Engineer: This galectin, a sugar-binding protein, offers a site where aromatic rings sit among charged and polar side chains. How can a nanobody cover the rings while satisfying their polar neighbors?

The target sequence is: MRKLVFALNLTCYPFSYGFVINLGQGTDKLNLHFNPRFSESTIACNSLDGSNWGQEQRADHLCFSPGSEVKFTVTFESDKFKVKLPDGHELTFPNRLGHSHLSYLSVRGGFNTTSFKLKE

The starting nanobody is: QVQLQESGGGLVQAGGSLRLSCAASGNISRTSIMGWYRQAPGKEREFVASIIYNGRAYYADSVKGRFTISRDNAKNTVYLQMNSLKPEDTAVYYCAVVEPIGPHEPDERPYWGQGTQVTVSS

Co-folded model of the target and the binder:
């Protein structure tokens, strides 16, 4: 079980459509594509295998807004991801690709300052 | 392409009100964010307010309770009602529209207006 803690400062880009956190083995192998979308008031999660996106899983519990500082936690259990949102609500997303190790991380979107910690 | 035309700026006494409008020409999608930034001389451009297609609005702390943003999706127009104006609100106000470039990429395309001057005298 691995835990990543993200602290994002969204105050510089309160106008952005959202942000993306990708976890997987490379740009074309994503076990988790985590995409809060402010423009759609939703959190979209998906997987990518080569050129094939899976079925998008949506949650309407968007508890962070543009113009704020947010902290959340992604926990990787072997069969799923758990994402703890700033208000304590927890989302889950299955590990559809089944890979046992995550070797790729990207964090993209409209923010000024990012930090993250790997915890065990 | 999107072009933006602001209107409604001017000179107003402290405590007064103004309503800014911004009409967008061209195609605007249902994923667009419309809103306003402002820039006082010698300062960085700062966020004022934004609104998404479904009407959910966001405000800078400095304007909450005084400013109201709205949009008319049929006219592709965003409005900023500014009440209880203070000299500190003096700035060039810029309309902005942000469009996502693709469904899975975080990239976005911002469009900016030319700006409209708001001057609040004491």
């Amino acid at each position: 079980m691995r835990k990543l803690v993200f602290a994002l400062n969204l105050t510089c880009y309160p106008f952005s459509y959202g942000f993306v956190i990708n976890l997987g083995q490379g740009t074309d192998k994503l076990n988790l594509h985590f995409n809060p979308r402010f423009s759609e008031s939703t959190i979209a999660c998906n997987s990518l295998d080569g050129s094939n996106w899976g079925q998008e899983q949506r949650a309407d519990h968007l508890c962070f807004s543009p113009g704020s500082e947010v902290k959340f936690t992604v926990t990787f259990e072997s069969d799923k991801f758990k994402v703890k949102l700033p208000d304590g609500h927890e989302l889950t997303f299955p590990n559809r690709l089944g890979h046992s190790h995550l070797s790729y991380l990207s964090v993209r979107g409209g923010f000024n300052t990012t930090s993250f910690k790997l915890k065990e | 392409q999107v072009q933006l035309q602001e209107s409604g700026g001017g000179l107003v006494q402290a405590g007064g009100s103004l309503r800014l409008s911004c009409a967008a020409s061209g195609n605007i999608s249902r994923t667009s964010i419309m809103g306003w930034y402002r820039q006082a001389p010698g300062k960085e451009r700062e966020f004022v307010a934004s609104i998404i297609y479904n009407g959910r609005a966001y405000y800078a702390d400095s304007v909450k309770g005084r400013f109201t943003i709205s949009r008319d999706n049929a006219k592709n127009t965003v409005y900023l009602q500014m009440n209880s104006l203070k000299p500190e609100d003096t700035a060039v106000y810029y309309c902005a529209v942000v469009e996502p470039i693709g469904p899975h990429e975080p990239d976005e395309r911002p469009y900016w207006g030319q700006g409209t001057q708001v001057t609040v005298s004491s």

Analyst: The structures are models, so every effect on binding is a prediction, not a measurement. Numbering runs sequentially along each chain, without an antibody scheme. Edited residues belong to the binder, and the residues they contact belong to the target.

Engineer: Take A96V+V98L, in CDR3. Both original residues rest against target F15.

Analyst: The mutant ranks better and becomes the parent sequence. Both larger side chains still meet F15, and L98 reaches S16, although binder E108 loses its S16 contact and its hydrogen bond to Y17's backbone. Fuller packing around the ring probably outweighs that.

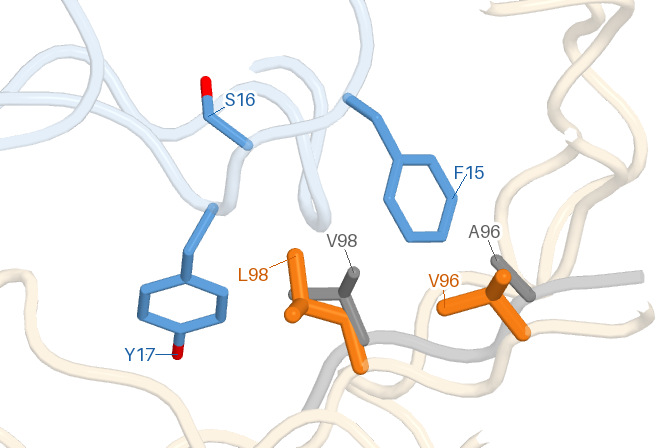
A96V+V98L near target F15, S16 and Y17, with old side chains gray, new ones orange and target residues blue. In every panel, a dashed line is a polar contact in that particular model; a bond that most other predictions lack is treated as absent in the text.

Engineer: What about S50R+Y58N in CDR2? S50 touches F15, and Y58 lies against S65 and P66.

Analyst: It is predicted to bind more weakly. R50 reaches F15 and P66, but N58 only grazes S65 and P66. Losing the tyrosine's broad face may be the cost.

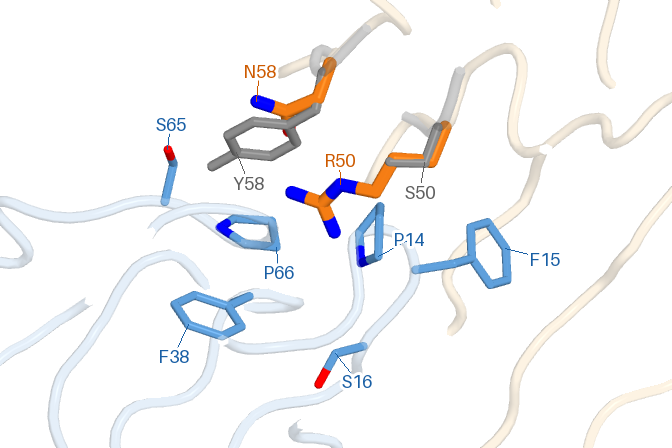
S50R+Y58N near target F15, S65 and P66.

Engineer: And S50N+Y58R, replacing those same contacts?

Analyst: That ranks far worse. The model cannot place the binder reliably, so there are no contacts to explain why.

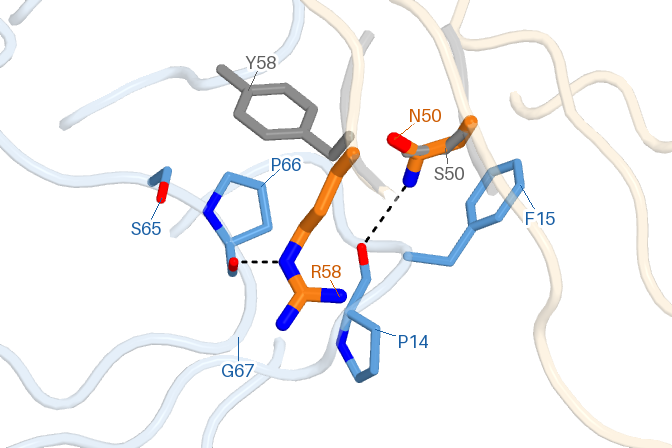
S50N+Y58R near target P14, F15, S65 and P66.

Engineer: P110K changes a CDR3 proline with no consistent target contact.

Analyst: The edit is predicted to be beneficial, and it carries forward. K110 lies against F15, plausibly using its long hydrocarbon stem. Binder L98 gains Y17 and binder E108 regains its hydrogen bond, while binder D107 loses a salt bridge to target R108.

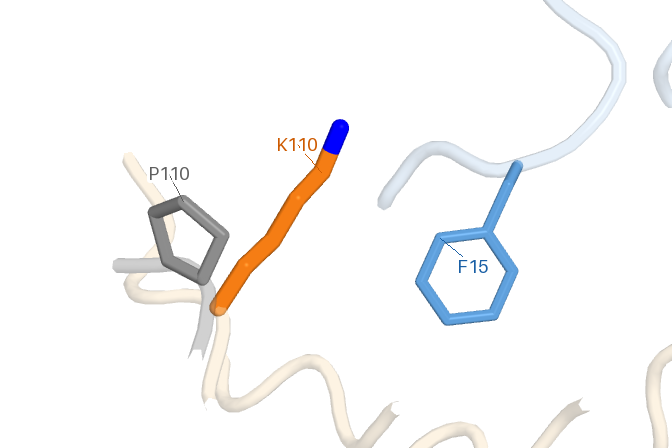
P110K beside target F15.

Engineer: In L98I+P100N, the leucine spans F15, S16 and Y17, and the proline touches Y17.

Analyst: The pair is predicted to destabilize the complex. N100 still meets Y17, but I98 keeps only F15. Binder P103 loses its backbone hydrogen bond to R37, and binder P106 leaves R108 and G109. Either edit might shift the loop.

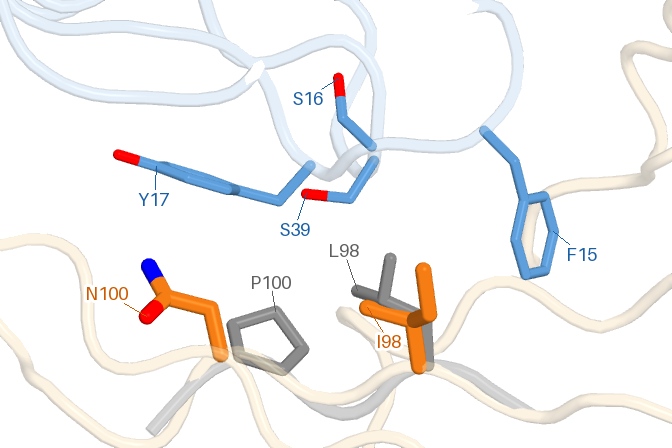
L98I+P100N near target F15, S16 and Y17.

Engineer: How does Y58L fare alone? The tyrosine currently rests on P66.

Analyst: It ranks worse. Leucine loses P66 and merely brushes P14. Aromatic rings stack well on proline, which suggests that hydrophobicity alone is insufficient here.

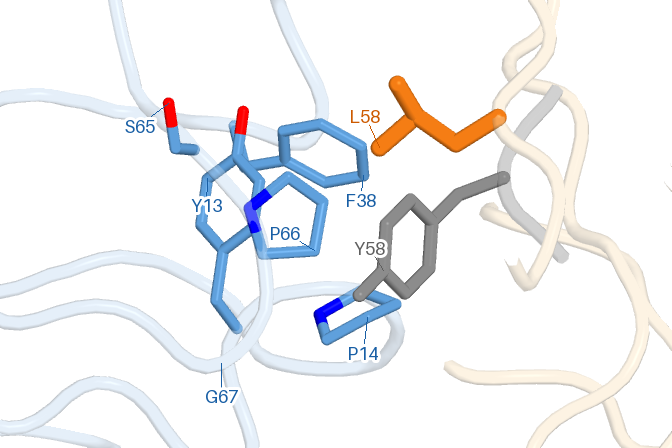
Y58L near target P14, S65 and P66.

Engineer: I28L+P100V pairs a CDR1 residue lacking steady contact with the proline against Y17.

Analyst: This mutant is predicted to bind more tightly and becomes the parent sequence. L28 makes no lasting contact, and V100 keeps Y17. Binder P106 trades packing against R108 and G109 for a backbone hydrogen bond to R108. Removing a proline may let the loop settle, but neither edit is isolated.

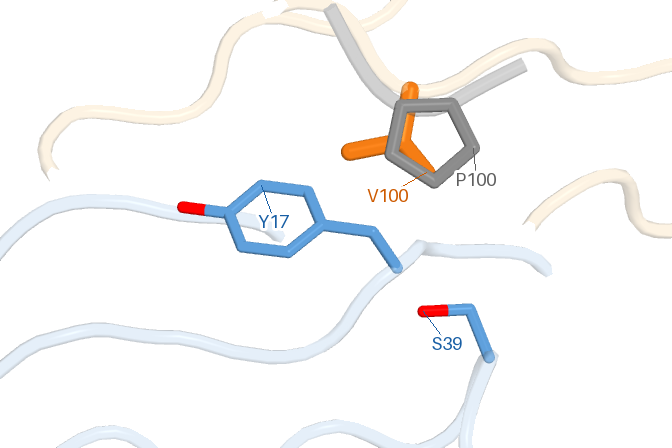
P100V near target Y17 and S39.

Engineer: K110Y replaces a lysine that touches F15 and hydrogen-bonds to its backbone.

Analyst: The prediction is deleterious. Tyrosine keeps both interactions, but binder P106 loses V20 and its hydrogen bond to R108. The bulkier ring may disturb the rest of CDR3.

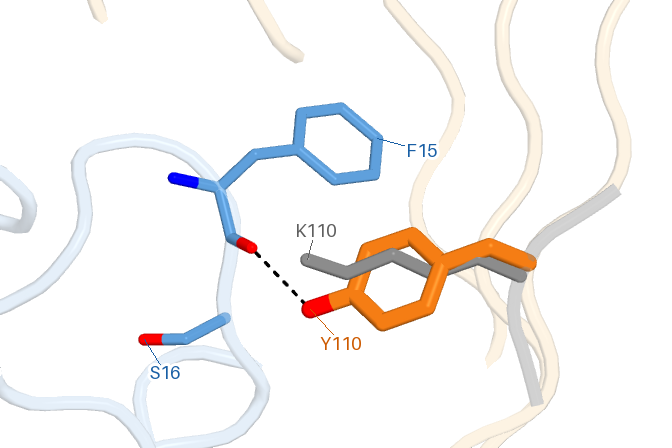
K110Y beside target F15 and S16.

Engineer: E105Y changes a CDR3 glutamate that forms a salt bridge with target R108.

Analyst: It is predicted to be neutral, so the parent sequence stays. Y105 meets L30, H33, L48 and W53 and hydrogen-bonds to T27's backbone. Those gains seem to offset losing the salt bridge, binder V100's contact with Y17 and binder P106's hydrogen bond.

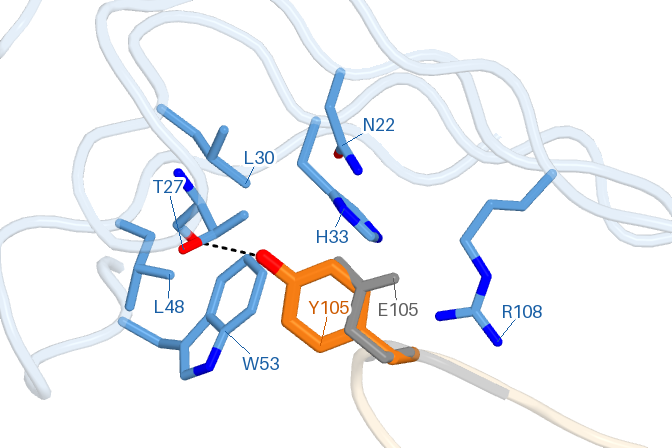
E105Y among target T27, L30, H33, L48, W53 and R108.

Engineer: Consider I33R+H104G. In CDR1, I33 touches F15 and S39. In CDR3, H104 rests on W53, and its backbone hydrogen-bonds to target H33.

Analyst: Predicted binding is far weaker, with no dependable arrangement of the complex. A charge beside F15 or the loss of a ring against W53 could each be responsible.

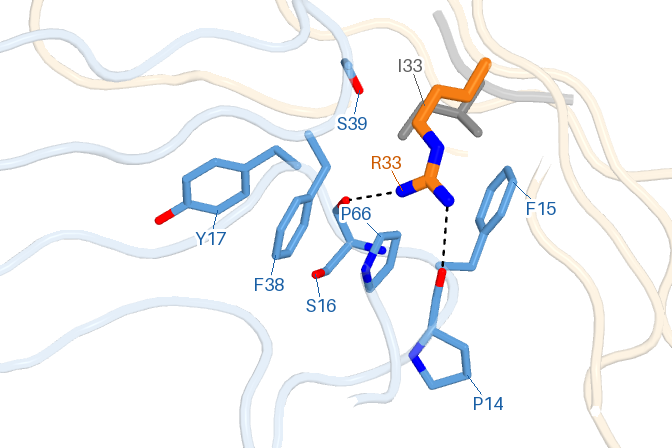
I33R near target F15, Y17 and S39.

Engineer: In T31S+Y58Q, the CDR1 threonine touches E40, and the tyrosine covers S65 and P66.

Analyst: The mutant ranks worse. S31 scarcely reaches S39 and E40, and Q58 retains only P66. Both edits thin the packing, so they may share the cost.

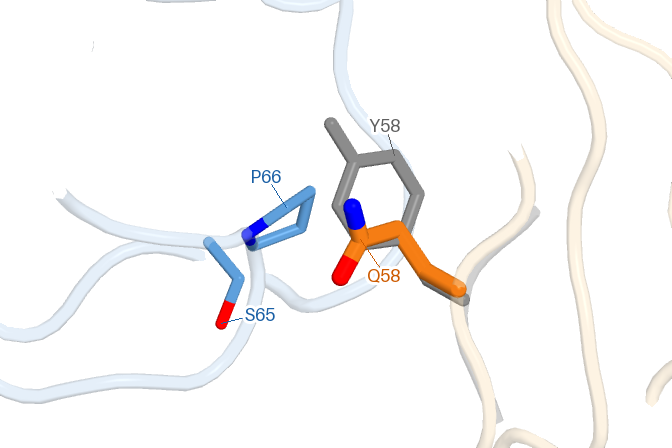
Y58Q beside target S65 and P66.

Engineer: What about E105Y+P106A? E105 pairs with R108, while P106 touches Y17 and V20 and hydrogen-bonds to R108 through its backbone.

Analyst: Together they are predicted to stabilize the complex, and both carry forward. Y105 now lies against Y17, N35 and R37 and hydrogen-bonds to S39 and E40. The backbones of Y105 and A106 both bond to R108, though binder E108 loses its bond to Y17. Since E105Y alone is neutral, alanine probably frees the loop to seat the tyrosine differently.

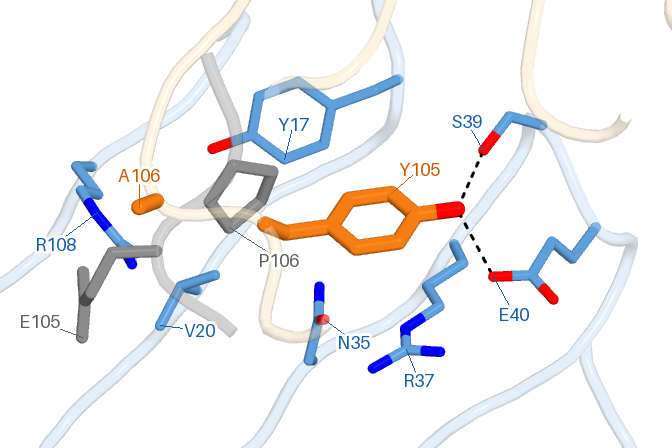
E105Y+P106A among target Y17, N35, R37, S39, E40 and R108.

Engineer: G35E+H104S changes a CDR1 glycine in faint contact with F15, and the histidine that meets W53 and H33.

Analyst: It ranks far worse, and the binder's placement is uncertain. Glutamate may crowd F15, or serine may leave W53 uncovered.

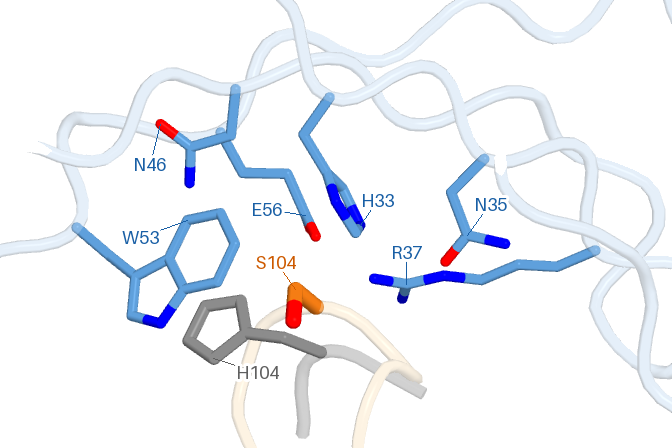
H104S near target H33, W53 and E56.

Engineer: With I33L+G35H, the isoleucine starts against F15 and S39, and the glycine just skims F15.

Analyst: The pair is predicted to be strongly deleterious, and no trustworthy complex emerges. Histidine may not fit in the space glycine leaves, though the leucine's different branching could also matter.

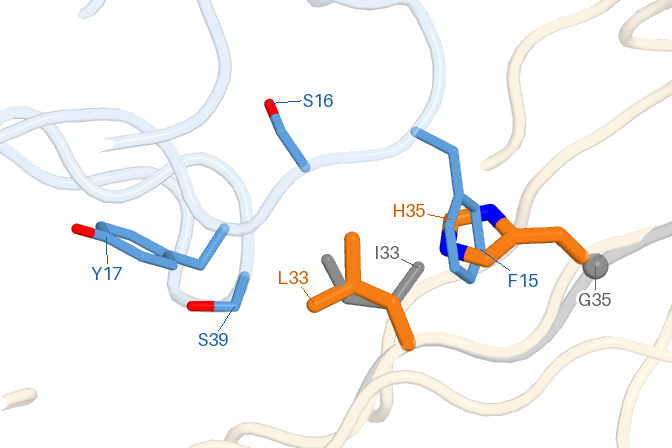
I33L+G35H laid onto the parent sequence's pose, near target F15, S16, Y17 and S39.

Engineer: Take V97Y+Y105Q in CDR3. V97 hardly meets F15, while Y105 contacts Y17, N35, R37, S39, E40 and R108.

Analyst: Weaker binding is predicted. Y97 remains marginal, and Q105 holds no consistent contact. Binder L98 and E108 regain interactions with Y17, apparently too little to replace the tyrosine's network.

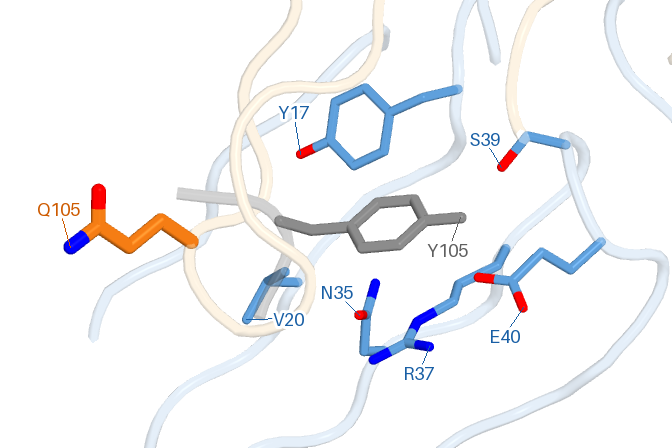
Y105Q near target Y17, N35, R37, S39 and E40.

Engineer: And S50N+Y105F? The serine touches F15, and the tyrosine has that same network.

Analyst: This ranks far worse. N50 keeps F15 and bonds to P14's backbone, and binder R56 gains a hydrogen bond to S41. F105 touches Y17, R37 and E40 and bonds to Y17 through its backbone, but the hydrogen bonds to S39, E40 and R108 disappear, as does binder H104's to H33. The missing hydroxyl may matter, yet S50N also appears in another mutant that ranks far worse, so the cause is unresolved.

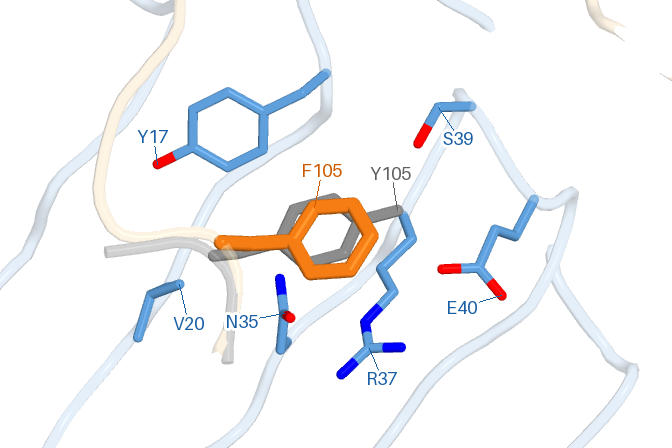
Y105F near target Y17, R37, S39 and E40.

Engineer: Which design comes out best overall?

Analyst: The one carrying I28L+A96V+V98L+P100V+E105Y+P106A+P110K. It ranks far better than the start, and its modeled interface is confident.

Its sequence is: QVQLQESGGGLVQAGGSLRLSCAASGNLSRTSIMGWYRQAPGKEREFVASIIYNGRAYYADSVKGRFTISRDNAKNTVYLQMNSLKPEDTAVYYCVVLEVIGPHYADERKYWGQGTQVTVSS

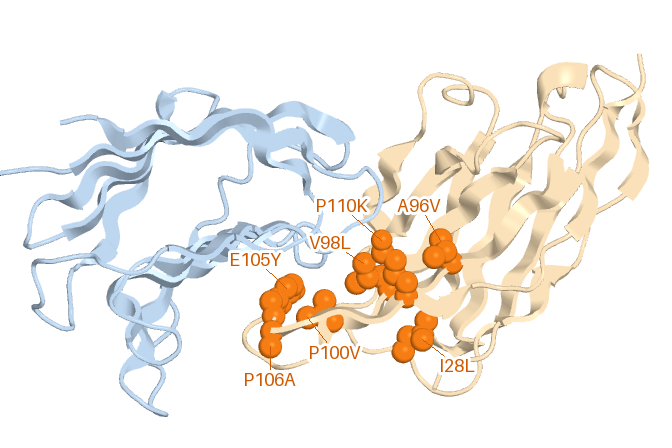
The whole final complex, with the target pale blue, the binder pale orange and side chains that differ from the start as orange spheres.

Engineer: So what does this target want from a binder?

Analyst: The predictions favor a largely nonpolar enclosure for target F15, built from binder I33, V96, L98, K110's stem and framework residues Y37 and F47, with small residues at 35 and 50. They favor binder V100 against target Y17, and rings at binder 58 against P66 and at 104 against W53. In the polar patch, they favor binder Y105 together with A106, providing a ring against Y17 and R37, hydrogen bonds to S39 and E40, and backbone bonds to target R108. The starting salt bridges to that arginine appear dispensable.

They disfavor losing the tyrosine at binder 58 and exchanging K110 for tyrosine. Enlarging G35 or S50, replacing I33, shrinking H104 and replacing Y105 also look risky, though that evidence comes only from paired edits.